# A nanobody against a peptidoglycan binding-like domain

A surface that mixes exposed aromatic rings with acidic side chains poses two problems at once. A binder must cover the nonpolar groups, and it must offer partners to any charged group that it deprives of water. The target here, a peptidoglycan binding-like domain-containing protein from Candidatus Nealsonbacteria bacterium, presents such a surface, built mostly from loops. All structures and binding effects described below are predicted by computation, and none is measured.

Target sequence: MTIEELKVKIAEISAFIAQLKAQIAQLLEKEVTEEIPANYRFTINLEYGQTNDDVRYLQIFLKAQGQEIYPEGIVSGWFGPLTKKAVIHFQEKYAQDILVPWELTAGTGFVGQTTRDKINEILGN

Starting nanobody (VHH): QVQLVESGGGLVQAEGSLRLSCLVSGDISDEYLLGWYRQAPGKQREFVARIYNDIKIKYADSVRGRFTISKDNSKKTLYLQMGSLQPEDTAVYYCRLKQGGTYWGQGTQVTVSS

This is the structural model for those sequences.
């Protein structure tokens, strides 16, 4: 292998490394973005103790509903006590649509069908 | 398809106790409302107690402090522990499940004598 062939190979490897670094940067930027994906729908039940991306999207949604709903605004992906409290606030704000169908007068913190339906309606999805 | 079968009714003296059971056969959803209703002769069916999932319990004012609703998820059974029974508690007691549709049991007679 000639010096010129080695220089060409080094340039190719360097370009590939730059491409991988750009991909990593894009993935990191996406991971820290506080946005719910376009056309995302909440389709599964969410509750205290879960850790996943659906919980992270729930927290982004709740934060967007304002200080009276989610004053802490933490987007962690972990359904903890503060997320539960925010869900309760949201359910009580929309009690007619979320709680009344279950004959409830207080929020539950359980993101079931009627809670998901209201969230998805607000998101327009 | 869901079926509800109540049991545990009977004749009891005032101030006595009874425990009703409701066996749920079939698939229970992960979001549901289970409860007890009763109907005395010549009266409309009335709410007694209900539980939403494992989260919220509500009682009618007339039974609060005397009746306790509970369930055993492993046995798919809803319970109503009735204490300090009075003649006014005489009724047919029905189990109800709401989970998309509404399902009723056939009822169990409770008679409280003075």
């Amino acid at each position: 292998m000639t010096i010129e062939e080695l220089k060409v190979k080094i340039a190719e490897i360097s370009a590939f490394i730059a491409q991988l670094k750009a991909q990593i940067a894009q993935l990191l930027e996406k991971e820290v973005t506080e946005e719910i994906p376009a056309n995302y729908r909440f389709t599964i039940n969410l509750e205290y103790g879960q850790t996943n991306d659906d919980v992270r999207y729930l927290q982004i949604f709740l934060k967007a509903q304002g200080q009276e709903i989610y004053p802490e605004g933490i987007v962690s992906g972990w359904f903890g006590p503060l997320t539960k409290k925010a869900v309760i606030h949201f359910q009580e704000k929309y009690a007619q649509d979320i709680l009344v169908p279950w004959e409830l007068t207080a929020g539950t913190g359980f993101v079931g069908q009627t809670t998901r339906d209201k969230i998805n309606e607000i998101l327009g999805n | 398809q869901v079926q509800l079968v109540e049991s545990g009714g009977g004749l009891v003296q005032a101030e006595g106790s009874l425990r009703l059971s409701c066996l749920v056969s079939g698939d229970i959803s992960d979001e549901y409302l289970l409860g007890w209703y009763r109907q005395a002769p010549g009266k409309q069916r009335e709410f007694v107690a209900r539980i939403y999932n494992d989260i919220k319990i509500k009682y009618a004012d007339s039974v609060r402090g005397r009746f306790t609703i509970s369930k055993d998820n492993s046995k798919k059974t809803l319970y109503l522990q009735m204490g300090s029974l009075q003649p006014e508690d005489t009724a047919v007691y029905y189990c109800r499940l709401k989970q998309g549709g509404t399902y009723w049991g056939q009822g169990t007679q409770v008679t409280v004598s003075s």

Residues are numbered sequentially along each chain, without an antibody numbering scheme.

In the starting binder, Glu31 of CDR1 lies against target Trp102, Phe110 and Gly112, and hydrogen bonds to Trp102 and the Gln113 backbone. Binder Leu33 meets target Trp102 and Glu103. From CDR2, Tyr52, Ile55 and Lys56 together cover target Trp102, Leu104, Thr108 and Phe110. Binder Arg50 and Arg96 form salt bridges with target Glu103.

Each step mutates the baseline, the best design so far, and its mutations carry forward only if the variant becomes the new baseline.

## CDR1 and CDR2 around the aromatic patch

Step 1 changes aspartate 30 to tyrosine, arginine 50 to proline, tyrosine 52 to phenylalanine and asparagine 53 to threonine. The predicted outcome is a large loss of binding. Binder Tyr30, Phe52 and Thr53 all reach target Phe110, but Pro50 gives up the salt bridge and backbone hydrogen bond to target Glu103. Binder Glu31 also loses its bond to target Trp102. The added packing apparently cannot repay these polar losses.

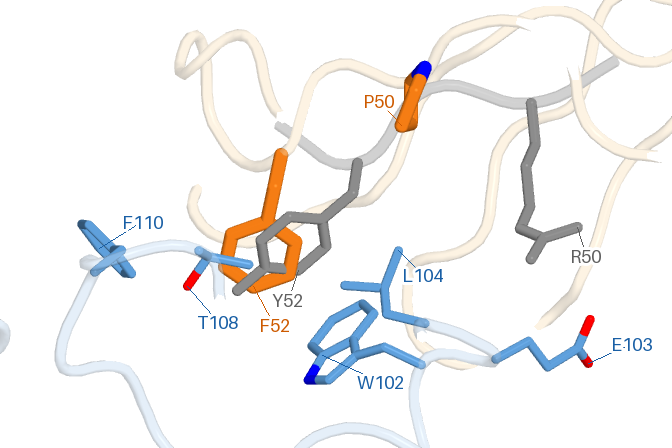
Tyrosine 52 to phenylalanine and arginine 50 to proline, with old side chains gray, new ones orange, and target residues including Trp102, Glu103 and Phe110 blue. In every panel, a dashed line is a polar contact in that particular model; the text follows the consensus of the predictions, so the two can differ.

Step 2 changes asparagine 53 to arginine in CDR2. All told, the variant is predicted to bind more strongly, and it becomes the baseline. The asparagine only grazes target Phe110, whereas arginine rests against the ring and forms a salt bridge with target Glu47. These gains seem to outweigh a new proximity between the like charges of binder Asp30 and target Glu47.

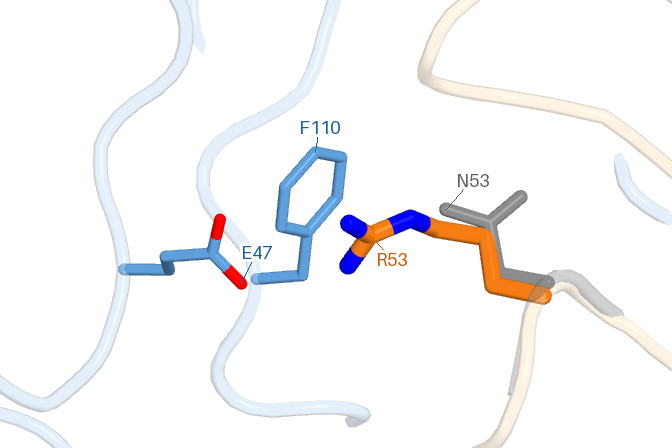
Asparagine 53 to arginine, beside target Glu47 and Phe110.

Step 3, leucine 34 to methionine in CDR1, falls far below the baseline in predicted binding. Neither side chain keeps a contact with the target, yet the binder shifts its pose. An indirect effect on the loop is possible, but the contacts do not explain the loss.

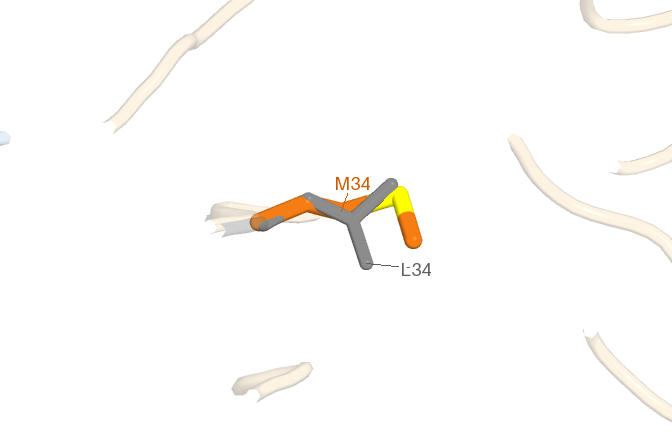
Leucine 34 to methionine, with the old binder laid onto the new pose and no target residue near enough to draw.

Step 4 changes glutamate 31 to aspartate, arginine 50 to tryptophan, isoleucine 55 to arginine and lysine 98 to serine. What this does is sharply reduce predicted binding. No reliable pose emerges, so only the old contacts offer clues. The mutations shorten the side chain bonded to target Trp102, replace the partners of the target's Pro101 and Glu103 backbones, and put a charge where isoleucine covers target Phe110. Any of these could contribute.

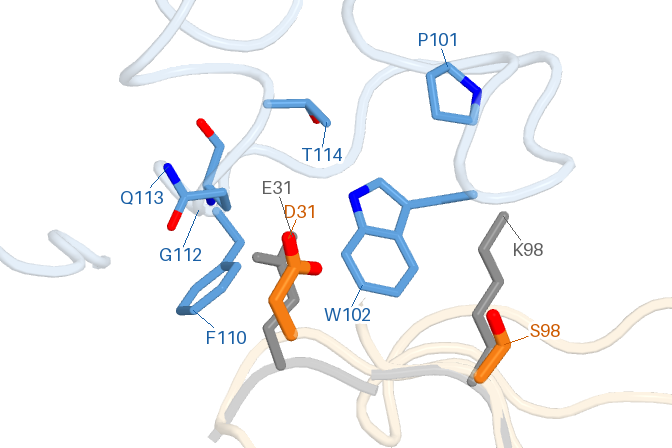
Glutamate 31 to aspartate and lysine 98 to serine, laid onto the baseline pose near target Pro101, Trp102, Phe110 and Gln113.

Step 5 changes aspartate 30 to serine, leucine 33 to aspartate, arginine 53 to histidine and lysine 56 to phenylalanine. The computed result is a large loss of binding, and the variant cannot be placed with confidence. Binder Leu33 normally lies against target Trp102 and Glu103, where an aspartate would plausibly trade nonpolar contact for repulsion. The arginine that pairs with target Glu47 is also gone.

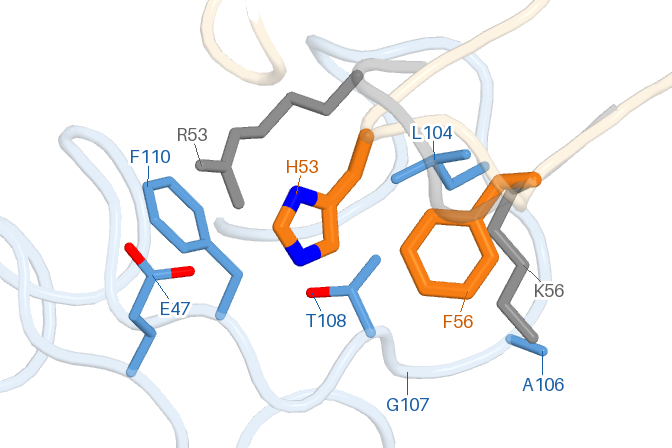
Lysine 56 to phenylalanine and arginine 53 to histidine, laid onto the baseline pose near target Glu47, Leu104, Thr108 and Phe110.

## The edge at target Glu47 and Phe110, and the CDR3 loop

Step 6 changes arginine 53 to isoleucine. Overall, this variant is expected to bind about as well as the baseline, which keeps its arginine. Isoleucine loses the salt bridge to target Glu47 but still covers target Phe110, and binder Asp30 no longer sits close to that glutamate. The salt bridge thus appears dispensable when an aliphatic side chain meets the ring.

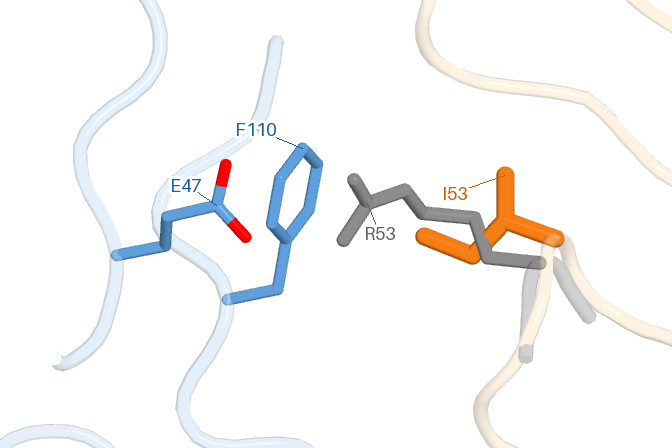
Arginine 53 to isoleucine, beside target Glu47 and Phe110.

Step 7 combines arginine 53 to asparagine with glycine 100 to tyrosine, glycine 101 to asparagine and threonine 102 to isoleucine. In predicted binding, the set greatly underperforms the baseline. Binder Asn53 surrenders the salt bridge to target Glu47 and most of the contact with Phe110. The three CDR3 positions make no lasting target contact before or after, though replacing glycines may restrict the loop.

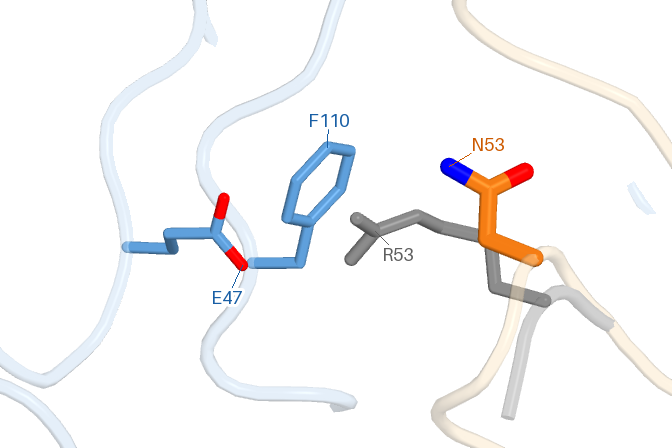
Arginine 53 to asparagine, beside target Glu47 and Phe110.

Step 8 changes arginine 53 to tyrosine, arginine 96 to asparagine and lysine 98 to serine. The effect is to cut predicted binding steeply, leaving no dependable pose. In the baseline these three cationic residues engage target Glu47, Glu103 and the Pro101 backbone, respectively. Removing them together probably spoils the match to an acidic site.

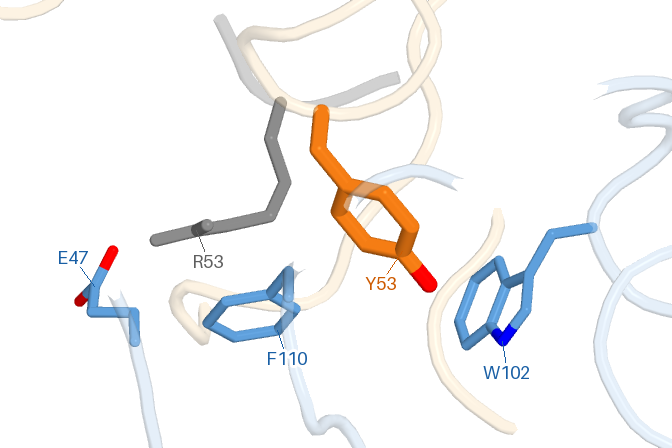
Arginine 53 to tyrosine, laid onto the baseline pose near target Glu47, Trp102 and Phe110.

Step 9 makes the mutation arginine 53 to tyrosine alone. The modelled outcome for binding is a large loss. Tyrosine touches target Phe110 and forgoes the salt bridge to Glu47, but so does the tolerated isoleucine, so the contacts do not account for the difference. The broad, rigid ring may fit this edge less well than an aliphatic chain.

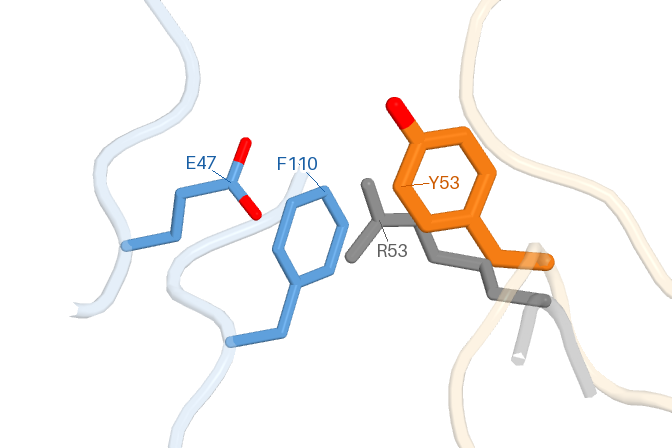
Arginine 53 to tyrosine, beside target Glu47 and Phe110.

Step 10 changes aspartate 30 to glycine, leucine 33 to phenylalanine, arginine 53 to tyrosine and glutamine 99 to arginine. Altogether, the variant is predicted to bind far more weakly, and its pose is uncertain. Binder Tyr53 is already costly alone, and Phe33 may crowd target Trp102 and Glu103. Binder Gln99 has only a glancing contact with that tryptophan to lose.

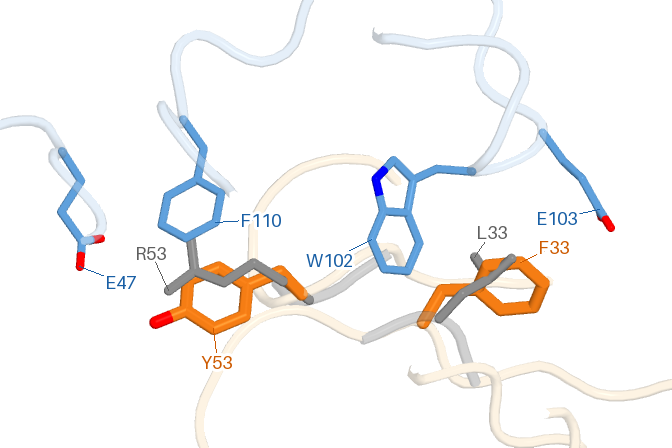
Leucine 33 to phenylalanine and arginine 53 to tyrosine, with target Glu47, Trp102, Glu103 and Phe110.

## CDR2 along the target loop from Glu103 to Thr108

Step 11 changes tyrosine 32 to phenylalanine, isoleucine 55 to leucine and lysine 56 to glutamine. This set outperforms the baseline in predicted binding and replaces it. Binder Gln56 keeps the lysine's contacts with target Leu104 and Thr108 and adds hydrogen bonds to the target backbone at Ala106 and Gly107. Binder Leu55 retains target Phe110 but leaves Thr108, while position 32 still only brushes target Trp102. The new bonds are a plausible cause, although no variant isolates them.

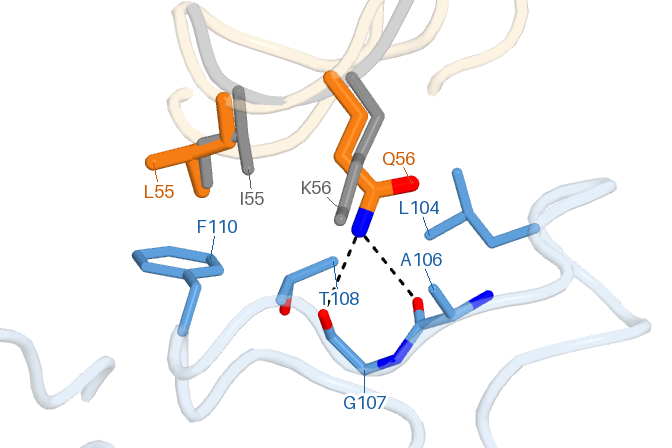
Lysine 56 to glutamine and isoleucine 55 to leucine, with target Leu104, Ala106, Gly107, Thr108 and Phe110.

Step 12 changes leucine 33 to isoleucine, arginine 50 to aspartate and arginine 53 to tyrosine. What these mutations do is greatly weaken computed binding, with no trustworthy pose remaining. Binder Asp50 would put a negative charge where arginine engages target Glu103, and the unfavorable Tyr53 is present too. The effect of Ile33 cannot be separated from theirs.

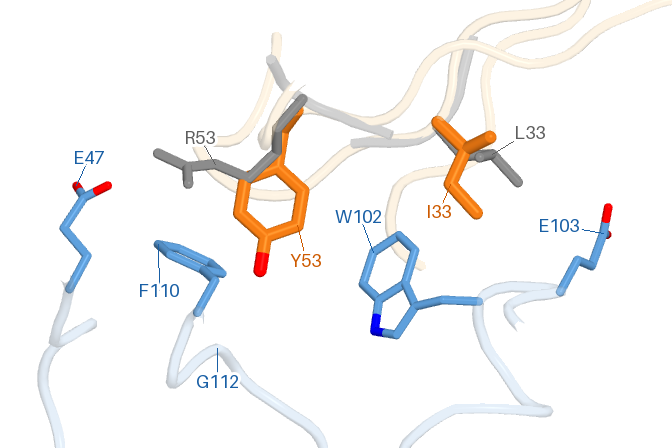
Arginine 53 to tyrosine and leucine 33 to isoleucine, laid onto the baseline pose near target Glu47, Trp102, Glu103 and Phe110.

Step 13 changes the binder's threonine 102 to isoleucine. The predicted outcome is essentially no change in binding, and the baseline stays. Neither residue at this CDR3 position holds a target contact. A salt bridge appears between binder Arg50 and target Glu103, without evident benefit.

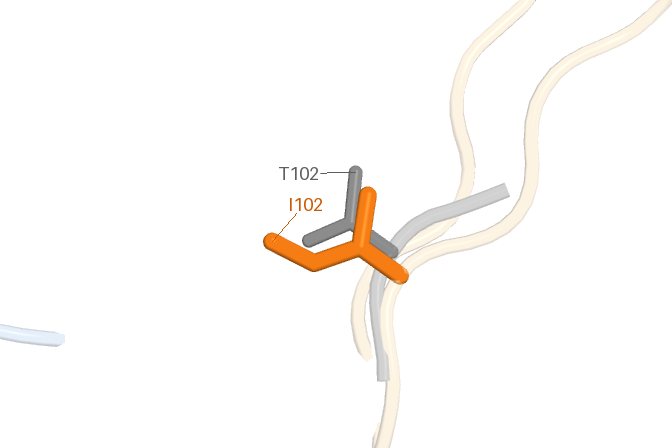
Threonine 102 to isoleucine in the binder, with no target residue near enough to draw.

Step 14 changes arginine 53 to asparagine, leucine 55 to isoleucine, glutamine 56 to lysine and glycine 101 to asparagine. On balance, the variant is expected to bind more weakly. With CDR2 back at its starting sequence, Ile55 regains target Thr108, but the salt bridge to target Glu47 and the backbone bonds to Ala106 and Gly107 disappear. Framework Tyr37 also loses a hydrogen bond to target Glu103, while binder position 101 stays out of contact.

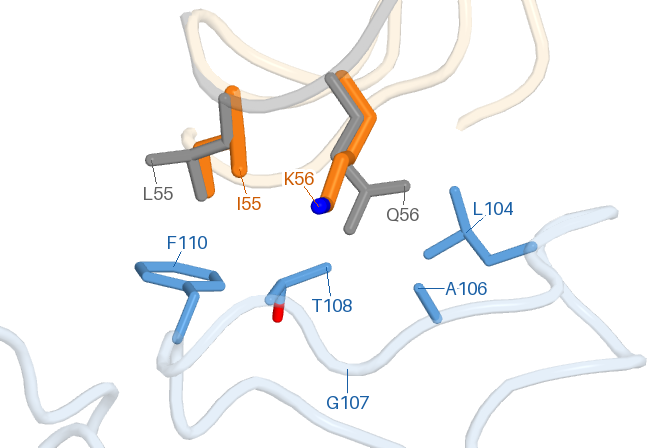
Glutamine 56 to lysine and leucine 55 to isoleucine, with target Leu104, Ala106, Gly107, Thr108 and Phe110.

Step 15 changes leucine 34 to methionine, arginine 50 to asparagine, glutamine 56 to alanine and threonine 102 to isoleucine. The set surpasses the baseline in predicted binding, and all four mutations carry forward. Binder Asn50 hydrogen bonds to target Glu103, and binder Lys58 takes up a bond to that residue's backbone, as Arg50 did before. Binder Ala56 loses the glutamine's bonds and scarcely reaches target Leu104.

The rearrangement around target Glu103 may outweigh that loss, but no single mutation can take the credit. Methionine 34, damaging alone in step 3, is accommodated here for reasons the contacts do not reveal.

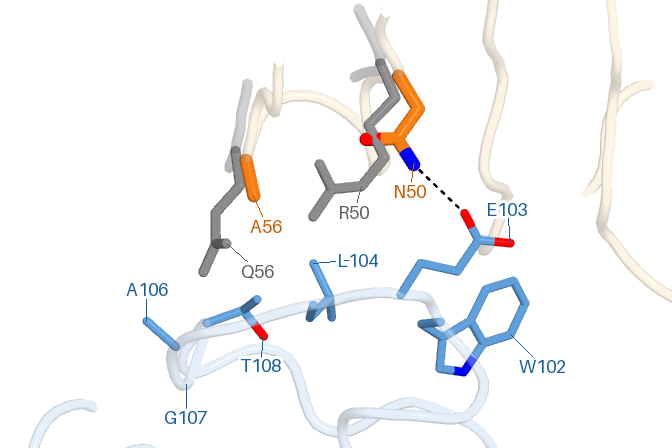
Glutamine 56 to alanine and arginine 50 to asparagine, with target residues including Glu103, Leu104, Ala106 and Gly107.

Step 16 changes aspartate 30 to glutamate, tyrosine 52 to phenylalanine and lysine 58 to leucine. Their net effect is to reduce predicted binding. Binder Glu30 keeps the bond to target Asn45 and remains near Glu47, and binder Phe52 preserves the tyrosine's packing. Leu58 cannot bond to the backbone of target Glu103, which may explain the decline despite a new salt bridge from binder Lys98 to that glutamate.

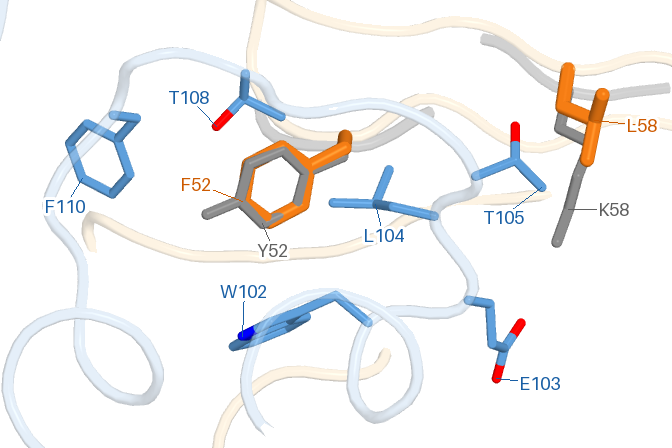
Tyrosine 52 to phenylalanine and lysine 58 to leucine, with target residues including Trp102, Glu103, Leu104 and Phe110.

Step 17 changes asparagine 50 to arginine, arginine 53 to glycine, leucine 55 to isoleucine and lysine 58 to leucine. The computed outcome is a large loss of binding, without a credible pose. Binder Arg50 and Ile55 both occur in earlier baselines, so suspicion falls on the other two mutations. Gly53 has no side chain for target Phe110 or Glu47, and Leu58 again removes a partner of target Glu103.

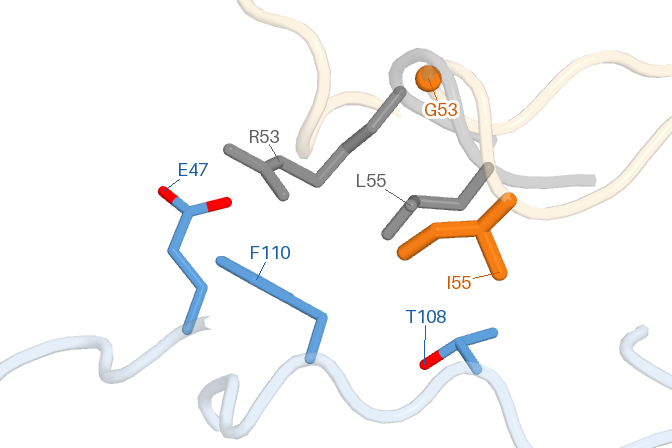
Leucine 55 to isoleucine and arginine 53 to glycine, laid onto the baseline pose near target Glu47, Thr108 and Phe110.

## The whole interface

The best design is the variant from step 15, which is predicted to bind far better than the starting nanobody and has a confidently modelled interface. It differs from the start by Phe32, Met34, Asn50, Arg53, Leu55, Ala56 and Ile102.

Final sequence: QVQLVESGGGLVQAEGSLRLSCLVSGDISDEFLMGWYRQAPGKQREFVANIYRDLAIKYADSVRGRFTISKDNSKKTLYLQMGSLQPEDTAVYYCRLKQGGIYWGQGTQVTVSS

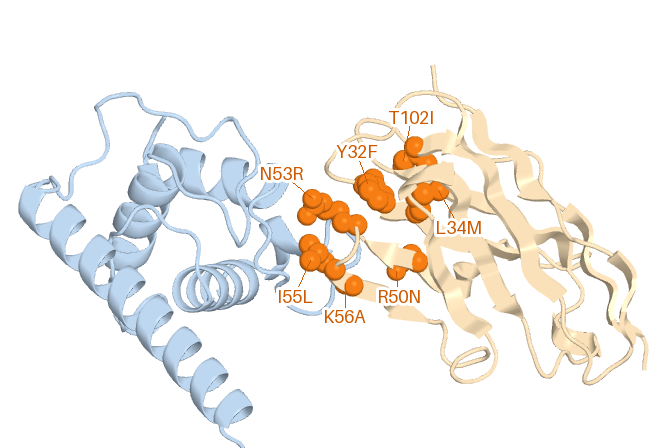
The final complex, with the target pale blue, the binder pale orange and the side chains that differ from the start as orange spheres.

The predictions favor a binder that covers target Trp102, Leu104, Thr108 and Phe110 with an aromatic ring at position 52 and aliphatic side chains at 33 and 55. Binder Glu31 adds packing and hydrogen bonds beside this patch. At position 53, where single mutations give the clearest evidence, arginine or isoleucine against target Phe110 is preferred to asparagine or tyrosine.

Around target Glu103, the predictions favor hydrogen bond donors and positive charge, supplied by binder Tyr37, Asn50, Lys58 and Arg96, with Lys98 bonding to the nearby backbone of target Pro101. Binder position 56 appears more permissive, since lysine, glutamine and alanine each occur in a baseline.

The changes to avoid, judged mostly from combined mutations, are acidic residues at binder positions 33 and 50, proline or tryptophan at 50, tyrosine or glycine at 53, and loss of the basic side chains at 58, 96 and 98. Even a position with no target contact, such as 34, can alter predicted binding and needs to be judged in the sequence that carries it.